Substitutions in a nanobody against a bacterial phosphatase domain

The target was a bacterial phosphotyrosine protein phosphatase I domain-containing protein.

Target sequence: MPAPSASRVVFLCTGNICRSPLAEALARQKLGATGLSFSSAGLEAPAGHPASRSSVEYALAKGAELAEHASQPVTAGLLADTAWVIGMTRSHAAIFRSRWGRVYDGAIGVLGLPGVDLAGRTHTPDDTVEVDDPYGRDRDAYFACGDQIDHLLARWADTFTALSRASRDAAQGESG

Starting nanobody, with residues numbered sequentially along each chain: EVQLVESGGGLVQAGGSLRLSCVASGITFGDNLRAWYRQPPGNERDWVATIEEDQTEYADSVKGRFTVSRDNAKNTLYLQMNSLEPEDTATYYCWDYDPFIWGQGTLVTVSS

In silico complex, binder last:
Amino acid sequence: MPAPSASRVVFLCTGNICRSPLAEALARQKLGATGLSFSSAGLEAPAGHPASRSSVEYALAKGAELAEHASQPVTAGLLADTAWVIGMTRSHAAIFRSRWGRVYDGAIGVLGLPGVDLAGRTHTPDDTVEVDDPYGRDRDAYFACGDQIDHLLARWADTFTALSRASRDAAQGESG
Amino acid sequence: EVQLVESGGGLVQAGGSLRLSCVASGITFGDNLRAWYRQPPGNERDWVATIEEDQTEYADSVKGRFTVSRDNAKNTLYLQMNSLEPEDTATYYCWDYDPFIWGQGTLVTVSS
Repeated sequence: MPAPSASRVVFLCTGNICRSPLAEALARQKLGATGLSFSSAGLEAPAGHPASRSSVEYALAKGAELAEHASQPVTAGLLADTAWVIGMTRSHAAIFRSRWGRVYDGAIGVLGLPGVDLAGRTHTPDDTVEVDDPYGRDRDAYFACGDQIDHLLARWADTFTALSRASRDAAQGESG
Repeated sequence: EVQLVESGGGLVQAGGSLRLSCVASGITFGDNLRAWYRQPPGNERDWVATIEEDQTEYADSVKGRFTVSRDNAKNTLYLQMNSLEPEDTATYYCWDYDPFIWGQGTLVTVSS
């Protein structure tokens, strides 16, 4: 279980270049009123790489900020105040759990399975919606990926609202 | 076994040029070689340039001076480095997106 006041949501893919940076930007724009901290990371991310050009273009078309993105790996520091790590695919969630599950106390999800915490589970449903990597494909593939992410994020709104409420309540209790 | 091997590094005077090569083996030819990074002495590894399909991106510090390209027949990624300055001194690494793998690096030293 994460610290009661934990308020970060980390979107996760392999490279932190094409998918998870876009999820971060769209979540920040769509759900910023929650007060949650949205971030993203990669399981194999080299540091400092910008988001893919087509992902930046999609974000801009949605009014979301992505042009200053720099890729980052998963680190203990990033996870310390993280309530949710959300993979773009089942494989992202499974690999993250294998590598970090012993030290990470928060929830683990897949974007295509809104609100479901996979921590402690051995299987993810076979029909889980997966956000495929648009890497190596054209601009239309990136825009379809972006639309998919945007629609899935809308289905996380209740979960993130509940998280925001719980985090604020815990922070008020801690100050007493 | 997948391997990336960089070559072409060396000592060059400021203002000079070098061409780095990265030869891949054990990978499907084509889109497997994606980016160059560099690690200046005592510093973190920094992104330099990426080729994605037929599009290229460059770090601001090298834009206009460096060109990334590929030769699919030779399974090779290139970095043409022109107008070199001492701050370009670093070990240069090629990197592949899928699978995520690094080369061993080639040292470039730019003297003033």

All structures and binding outcomes here were predicted by computer rather than measured.

1. The first mutant combined E52L, Y97R and F100N. In CDR2, Glu52 grazed target Tyr135, Gly136 and Tyr142. In CDR3, Tyr97 packed against target Ile17, Asp133 and Tyr135 and hydrogen-bonded to Asp133, while Phe100 covered target Thr14, Gly15, Glu44 and Pro46. The combination was predicted to impair binding severely, so the starting nanobody remained the working design. No reliable complex emerged, plausibly because two packed aromatic rings had given way to polar groups.

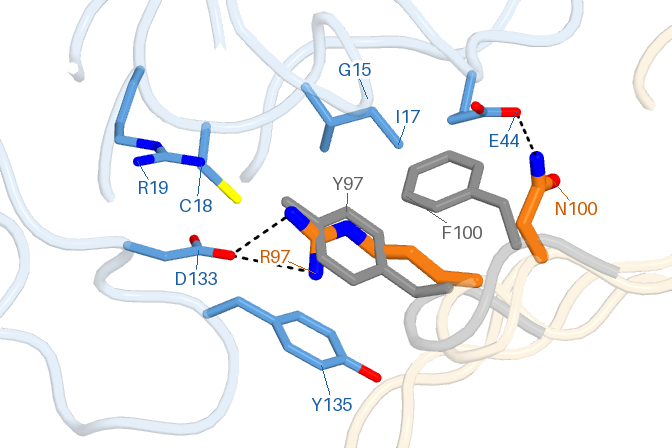
Y97R and F100N near target Ile17, Glu44 and Tyr135, with old side chains gray, new ones orange and target residues blue. Here and below, any dashes link polar atoms that lie close in one sampled model; the text goes by what most predictions agree on, which may be fewer bonds.

2. Y97V alone replaced the ring lying against target Ile17, Asp133 and Tyr135. This was predicted to impair binding greatly, and the nanobody could not be placed with confidence. A short, branched valine probably could not span the surface that tyrosine covered.

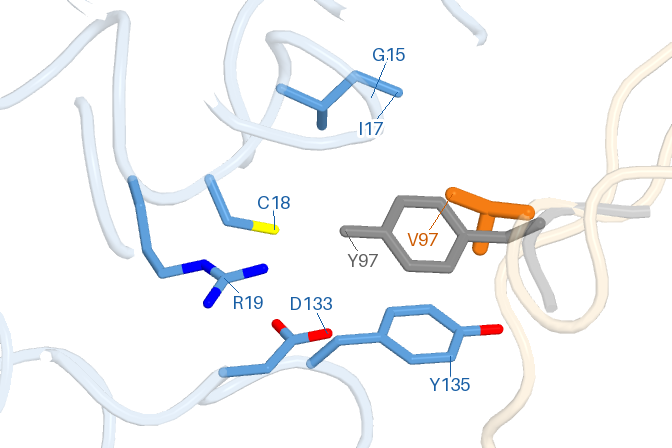
Y97V beside target Ile17, Asp133 and Tyr135.

3. Next came E57V, Y97Q and D98L. Glu57 in CDR2 formed a salt bridge with target Arg53, Tyr97 lay against target Ile17, Asp133 and Tyr135, and Asp98 brushed that same tyrosine. Predicted binding was impaired. Val57 only grazed target Pro50, while Gln97, Leu98 and the binder's Asn32 all leaned on target Tyr135. That extra packing apparently could not replace the lost contacts.

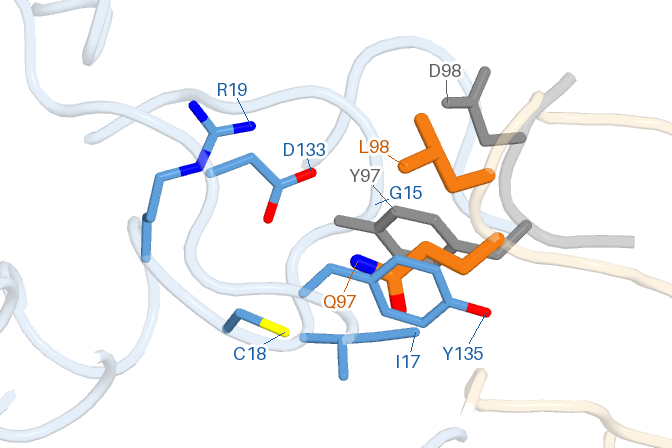
Y97Q and D98L with target Ile17, Asp133 and Tyr135.

4. D31Q, T50Y and F100Y altered all three CDRs. The Asp31 backbone hydrogen-bonded to target Tyr135, Thr50 bonded to and rested on target His49, and Phe100 covered the patch around target Glu44. Binding was predicted to stay about the same, and the mutant was not kept. Gln31 lost steady contact and Tyr100 lost target Pro46, but Tyr50 met target His49 and Pro50 and bonded to the Arg53 backbone. Binder Asn32 and Leu33 also engaged target Tyr135 and His49, respectively, so gains may have balanced losses.

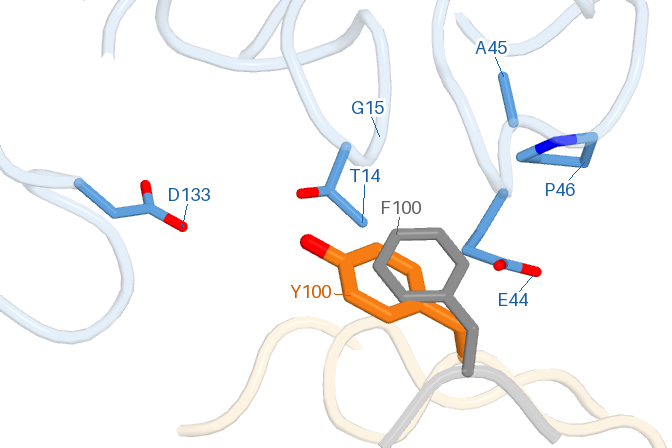
F100Y near target Thr14, Gly15, Glu44 and Pro46.

5. E57F and Y97F removed the charge paired with target Arg53 and the hydroxyl of the tyrosine bonded to target Asp133. Together they were predicted to impair binding sharply, leaving no trustworthy pose. Keeping a ring at binder position 97 was insufficient here, although either substitution could have been responsible.

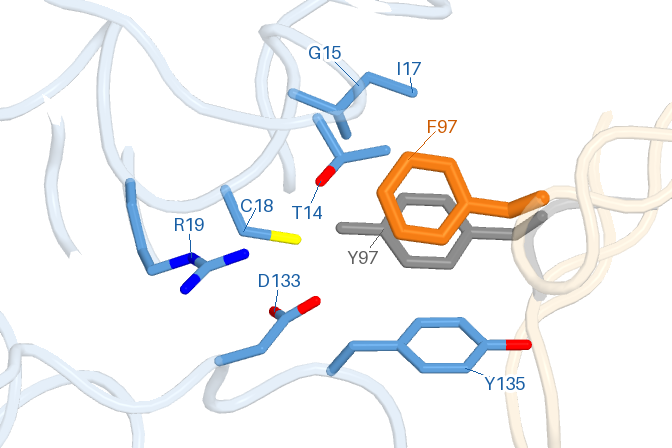
Y97F laid onto the earlier design's pose, near target Ile17, Asp133 and Tyr135.

6. D31I, E57P and Y97W changed residues that bonded to target Tyr135, Arg53 and Asp133, respectively. A large impairment of binding was predicted, and the arrangement of the complex was uncertain. Tryptophan may have been too bulky, or proline may have distorted the CDR2 backbone.

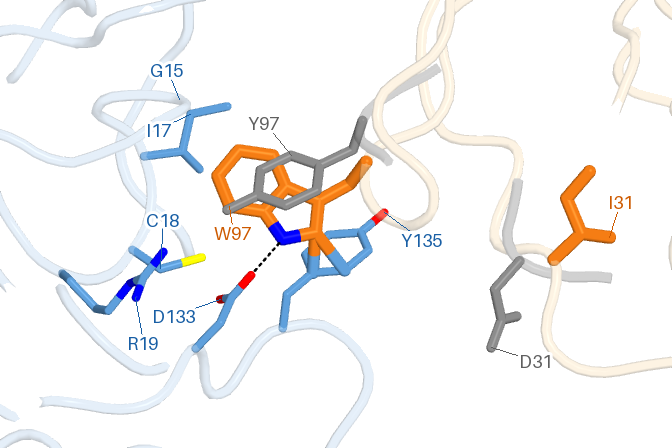
Y97W and D31I with target Ile17, Asp133 and Tyr135.

7. Another mutant carried T56Y, E57Q and W95L. Thr56 skimmed target Arg53, Glu57 paired with it, and Trp95 in CDR3 rested on target Ile17 and Pro46. The set was predicted to impair binding. Without a dependable pose, the loss of tryptophan's broad nonpolar face was only one possible explanation.

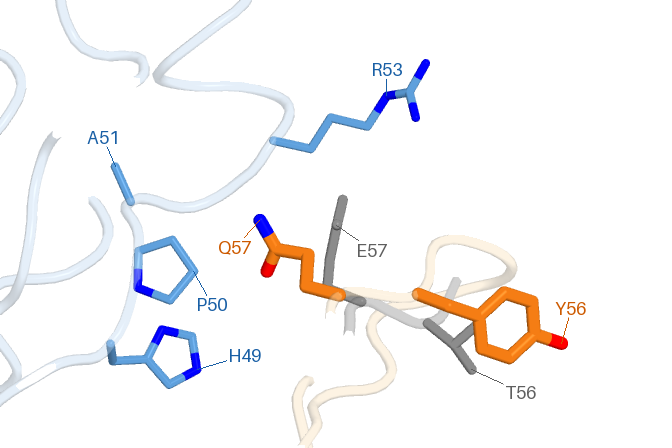
E57Q and T56Y near target His49, Pro50 and Arg53.

8. R34K and E52D accompanied Y97V. Arg34 in CDR1 had no lasting target contact, Glu52 lightly touched target Tyr135, Gly136 and Tyr142, and Tyr97 spanned target Ile17, Asp133 and Tyr135. Modelled binding was badly impaired, with no convincing complex. The two conservative substitutions did not rescue Y97V, which probably accounted for the result.

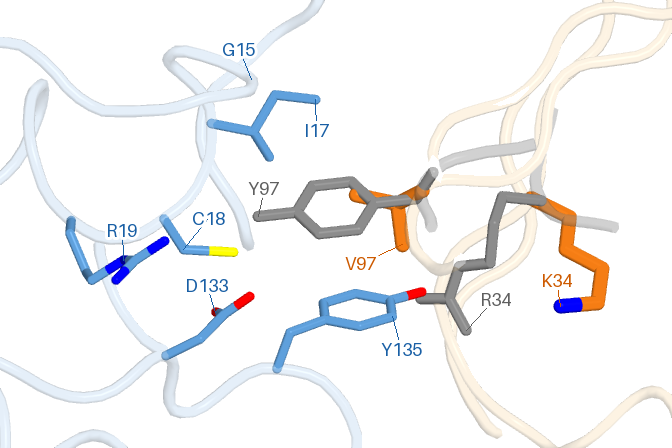
Y97V and R34K with target Ile17, Asp133 and Tyr135.

9. R34Q, E57T and F100L replaced the unengaged Arg34, the partner of target Arg53, and the ring over target Thr14, Gly15, Glu44 and Pro46. Predicted binding was essentially unchanged, and the working design stayed. Gln34 remained unengaged, Thr57 brushed target Pro50, Leu100 retained only target Glu44, and Tyr97 stopped packing against target Asp133. Both the salt bridge and the Phe100 ring therefore seemed dispensable.

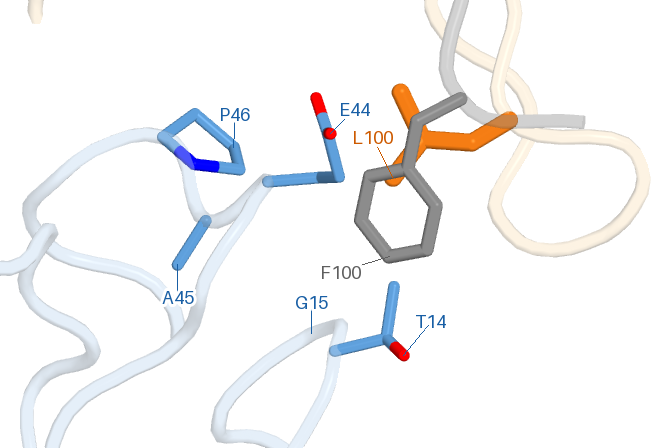
F100L beside target Thr14, Gly15, Glu44 and Pro46.

10. D31V was paired with W95Y. Asp31 bonded through its backbone to target Tyr135, and Trp95 covered target Ile17 and Pro46. The pair was predicted to impair binding. Val31 merely grazed target Tyr135, and Tyr95 made only a glancing contact with target Glu44, suggesting that the smaller ring filled tryptophan's space poorly.

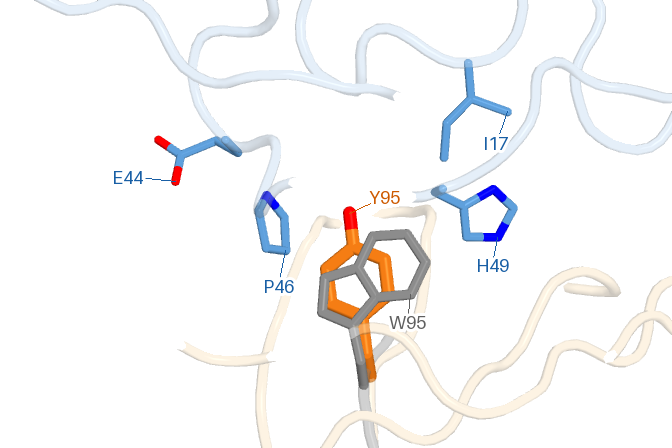
W95Y among target Ile17, Glu44, Pro46 and His49.

11. E52Q, T56Y and Y97V changed two residues lightly touching the target, near its Tyr135 and Arg53 respectively, and the ring against target Ile17, Asp133 and Tyr135. The prediction was for strongly impaired binding, without a settled pose. As before, valine at binder position 97 was the likeliest cause.

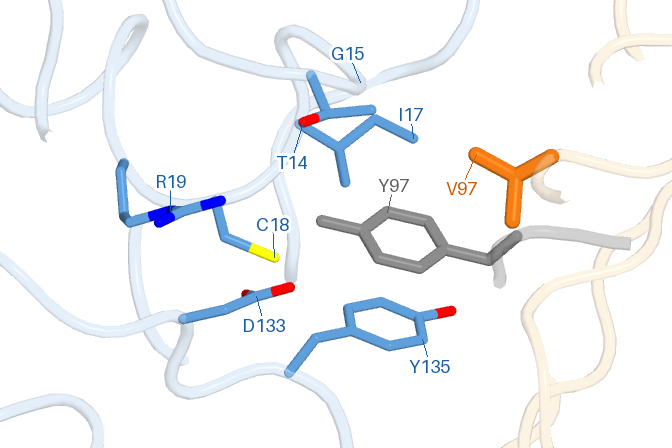
Y97V near target Ile17, Cys18, Asp133 and Tyr135.

12. E57Q alone exchanged the glutamate paired with target Arg53 for a neutral amide of similar size. It was predicted to improve binding, and this mutant became the working design. Gln57 settled against target Pro50, while binder Asn32 gained packing with target Tyr135 and binder Tyr97 with target Cys18. Releasing the salt bridge may have let the nanobody sit more snugly. The setback in mutant 7 thus probably came from its other substitutions.

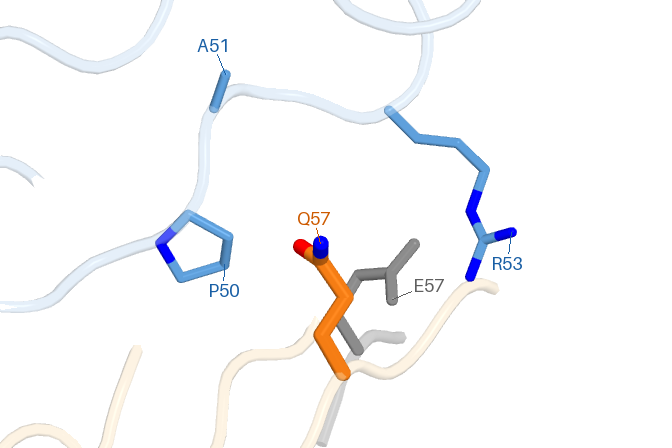
E57Q beside target Pro50, Ala51 and Arg53.

13. N32L, E53Q and Y97I were added to that design. Asn32 rested on target Tyr135, binder Glu53 skimmed target Arg137, and Tyr97 contacted target Ile17, Cys18, Asp133 and Tyr135. The substitutions impaired predicted binding. Leu32 and Gln53 roughly preserved their contacts, but Ile97 reached only target Ile17 and Tyr135, and Phe100 traded target Thr14 and Gly15 for Pro46. Reduced coverage by CDR3 was a plausible cause.

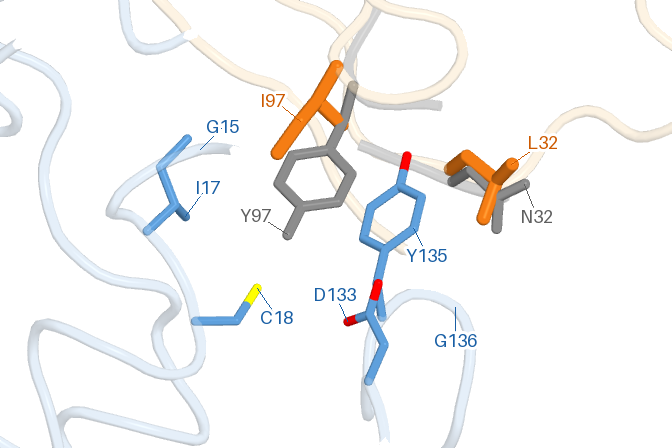
Y97I and N32L with target Ile17, Cys18 and Tyr135.

14. L33I, E52M and Y97L came together. In the working design, Leu33 packed against target His49 and Tyr135, with a backbone hydrogen bond to the latter. Glu52 bonded to target Ser52 and Tyr142, and Tyr97 covered target Ile17, Cys18, Asp133 and Tyr135. The mutant was predicted to impair binding severely and gave no reliable pose. Losing the tyrosine ring or the glutamate's hydrogen bonds could have explained this.

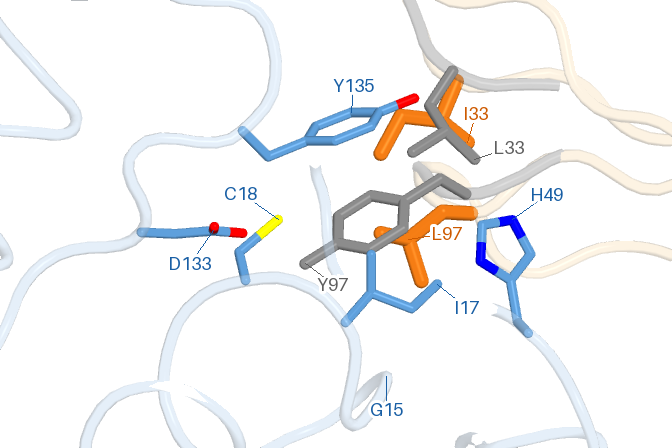
Y97L and L33I near target Ile17, His49 and Tyr135.

15. N32G, Q55F and F100L replaced side chains lying against target Tyr135, Arg53 and the Thr14, Gly15 and Glu44 patch, respectively. Binding was predicted to improve, and all three entered the working design. Gly32 only brushed target Tyr135, Leu100 kept target Glu44, and Tyr97 lost its packing with target Asp133. Phe55 lay against target Arg53, where an aromatic face could favor the positive charge, although no variant isolated that effect.

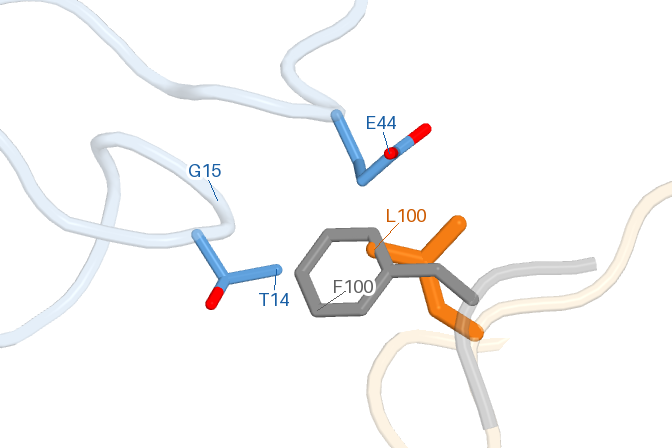
F100L with target Thr14, Gly15 and Glu44.

16. L33I and D98G changed two residues resting on target Tyr135, with Leu33 also meeting target His49. The pair was predicted to improve binding and was carried forward. Ile33 kept the packing and backbone bond to target Tyr135 but left His49, Gly98 scarcely reached that tyrosine, and Tyr97 lost its hydrogen bond to target Asp133. These contacts did not explain the gain, but they suggested that the lost bond was unnecessary.

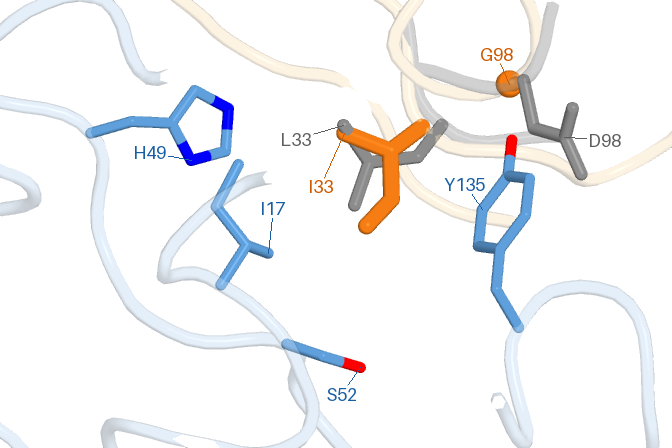
L33I and D98G near target Ile17, His49 and Tyr135.

17. I33V, T50S and Y97H each shrank a side chain. Ile33 engaged target Tyr135, Thr50 bonded to and packed against target His49, and Tyr97 covered target Ile17, Cys18 and Tyr135. Computed binding was greatly impaired. Val33 kept its contacts and Gly98 gained a backbone bond to target Tyr135, but Ser50 retained only its hydrogen bond and His97 lost target Cys18. Close packing apparently mattered more than the added bond.

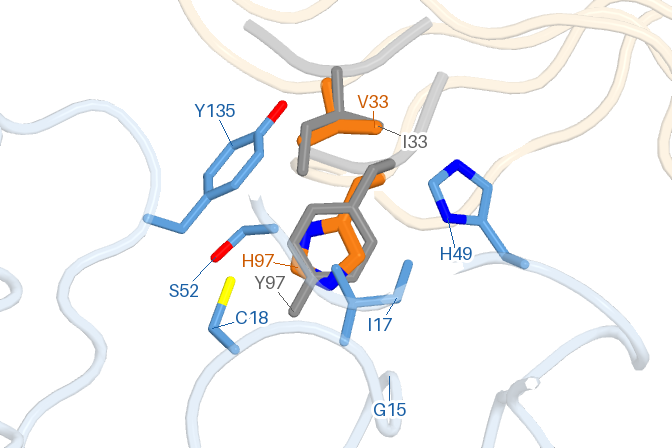
Y97H and I33V with target Ile17, Cys18 and Tyr135.

18. E52A, W95N and L100E were combined. Binder Glu52 packed against and hydrogen-bonded to target Ser52 and Arg53, Trp95 covered target Ile17, Pro46 and His49, and Leu100 met target Thr14 and Glu44. The set was predicted to impair binding heavily, with no credible pose. Lost hydrogen bonds, lost aromatic packing and repulsion between binder Glu100 and target Glu44 could each have contributed.

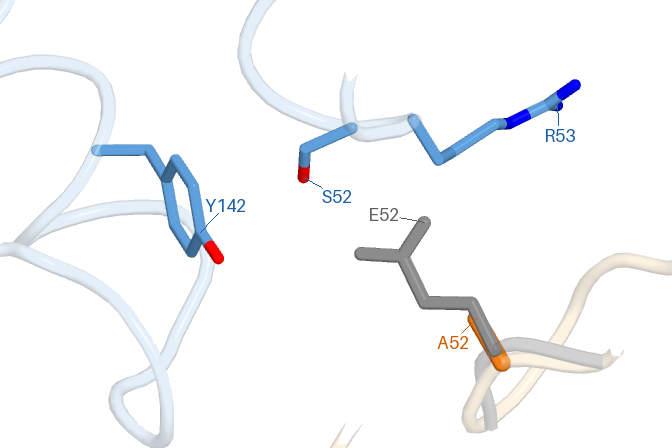
E52A laid onto the earlier design's pose, near target Ser52, Arg53 and Tyr142.

The best design was mutant 16, carrying N32G, L33I, Q55F, E57Q, D98G and F100L. Together these were predicted to improve binding greatly over the start, with a confidently modelled interface.

Final sequence: EVQLVESGGGLVQAGGSLRLSCVASGITFGDGIRAWYRQPPGNERDWVATIEEDFTQYADSVKGRFTVSRDNAKNTLYLQMNSLEPEDTATYYCWDYGPLIWGQGTLVTVSS

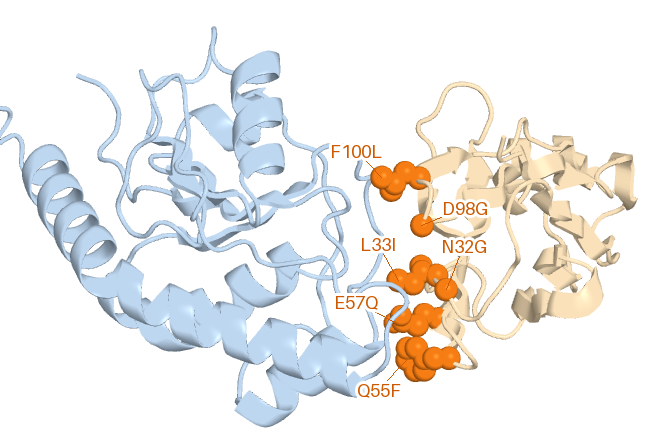
The final complex, with the target pale blue, the binder pale orange and side chains that differ from the start as orange spheres.

The predictions favored two aromatic anchors in CDR3: Tyr97 against target Ile17, Cys18 and Tyr135, and Trp95 against target Ile17, Pro46 and His49. Every mutant replacing either fared worse, although only Y97V was tested alone. Binder position 100 accepted leucine or an aromatic ring beside target Glu44. Framework Tyr37 and Trp102 met target Pro46, and Trp47 lay along target Gly48 to Pro50, but none of these was varied.

In CDR2, the favored design used Thr50 to bond and pack with target His49, Glu52 to hydrogen-bond to target Ser52 and the Arg53 backbone, aromatic Phe55 against target Arg53, and neutral Gln57 against target Pro50. Around target Tyr135, it combined hydrophobic Ile33 with glycines at binder positions 32 and 98. The predictions argued against replacing the aromatic anchors, trimming several packed side chains at once, or keeping glutamate at binder position 57 simply for its salt bridge.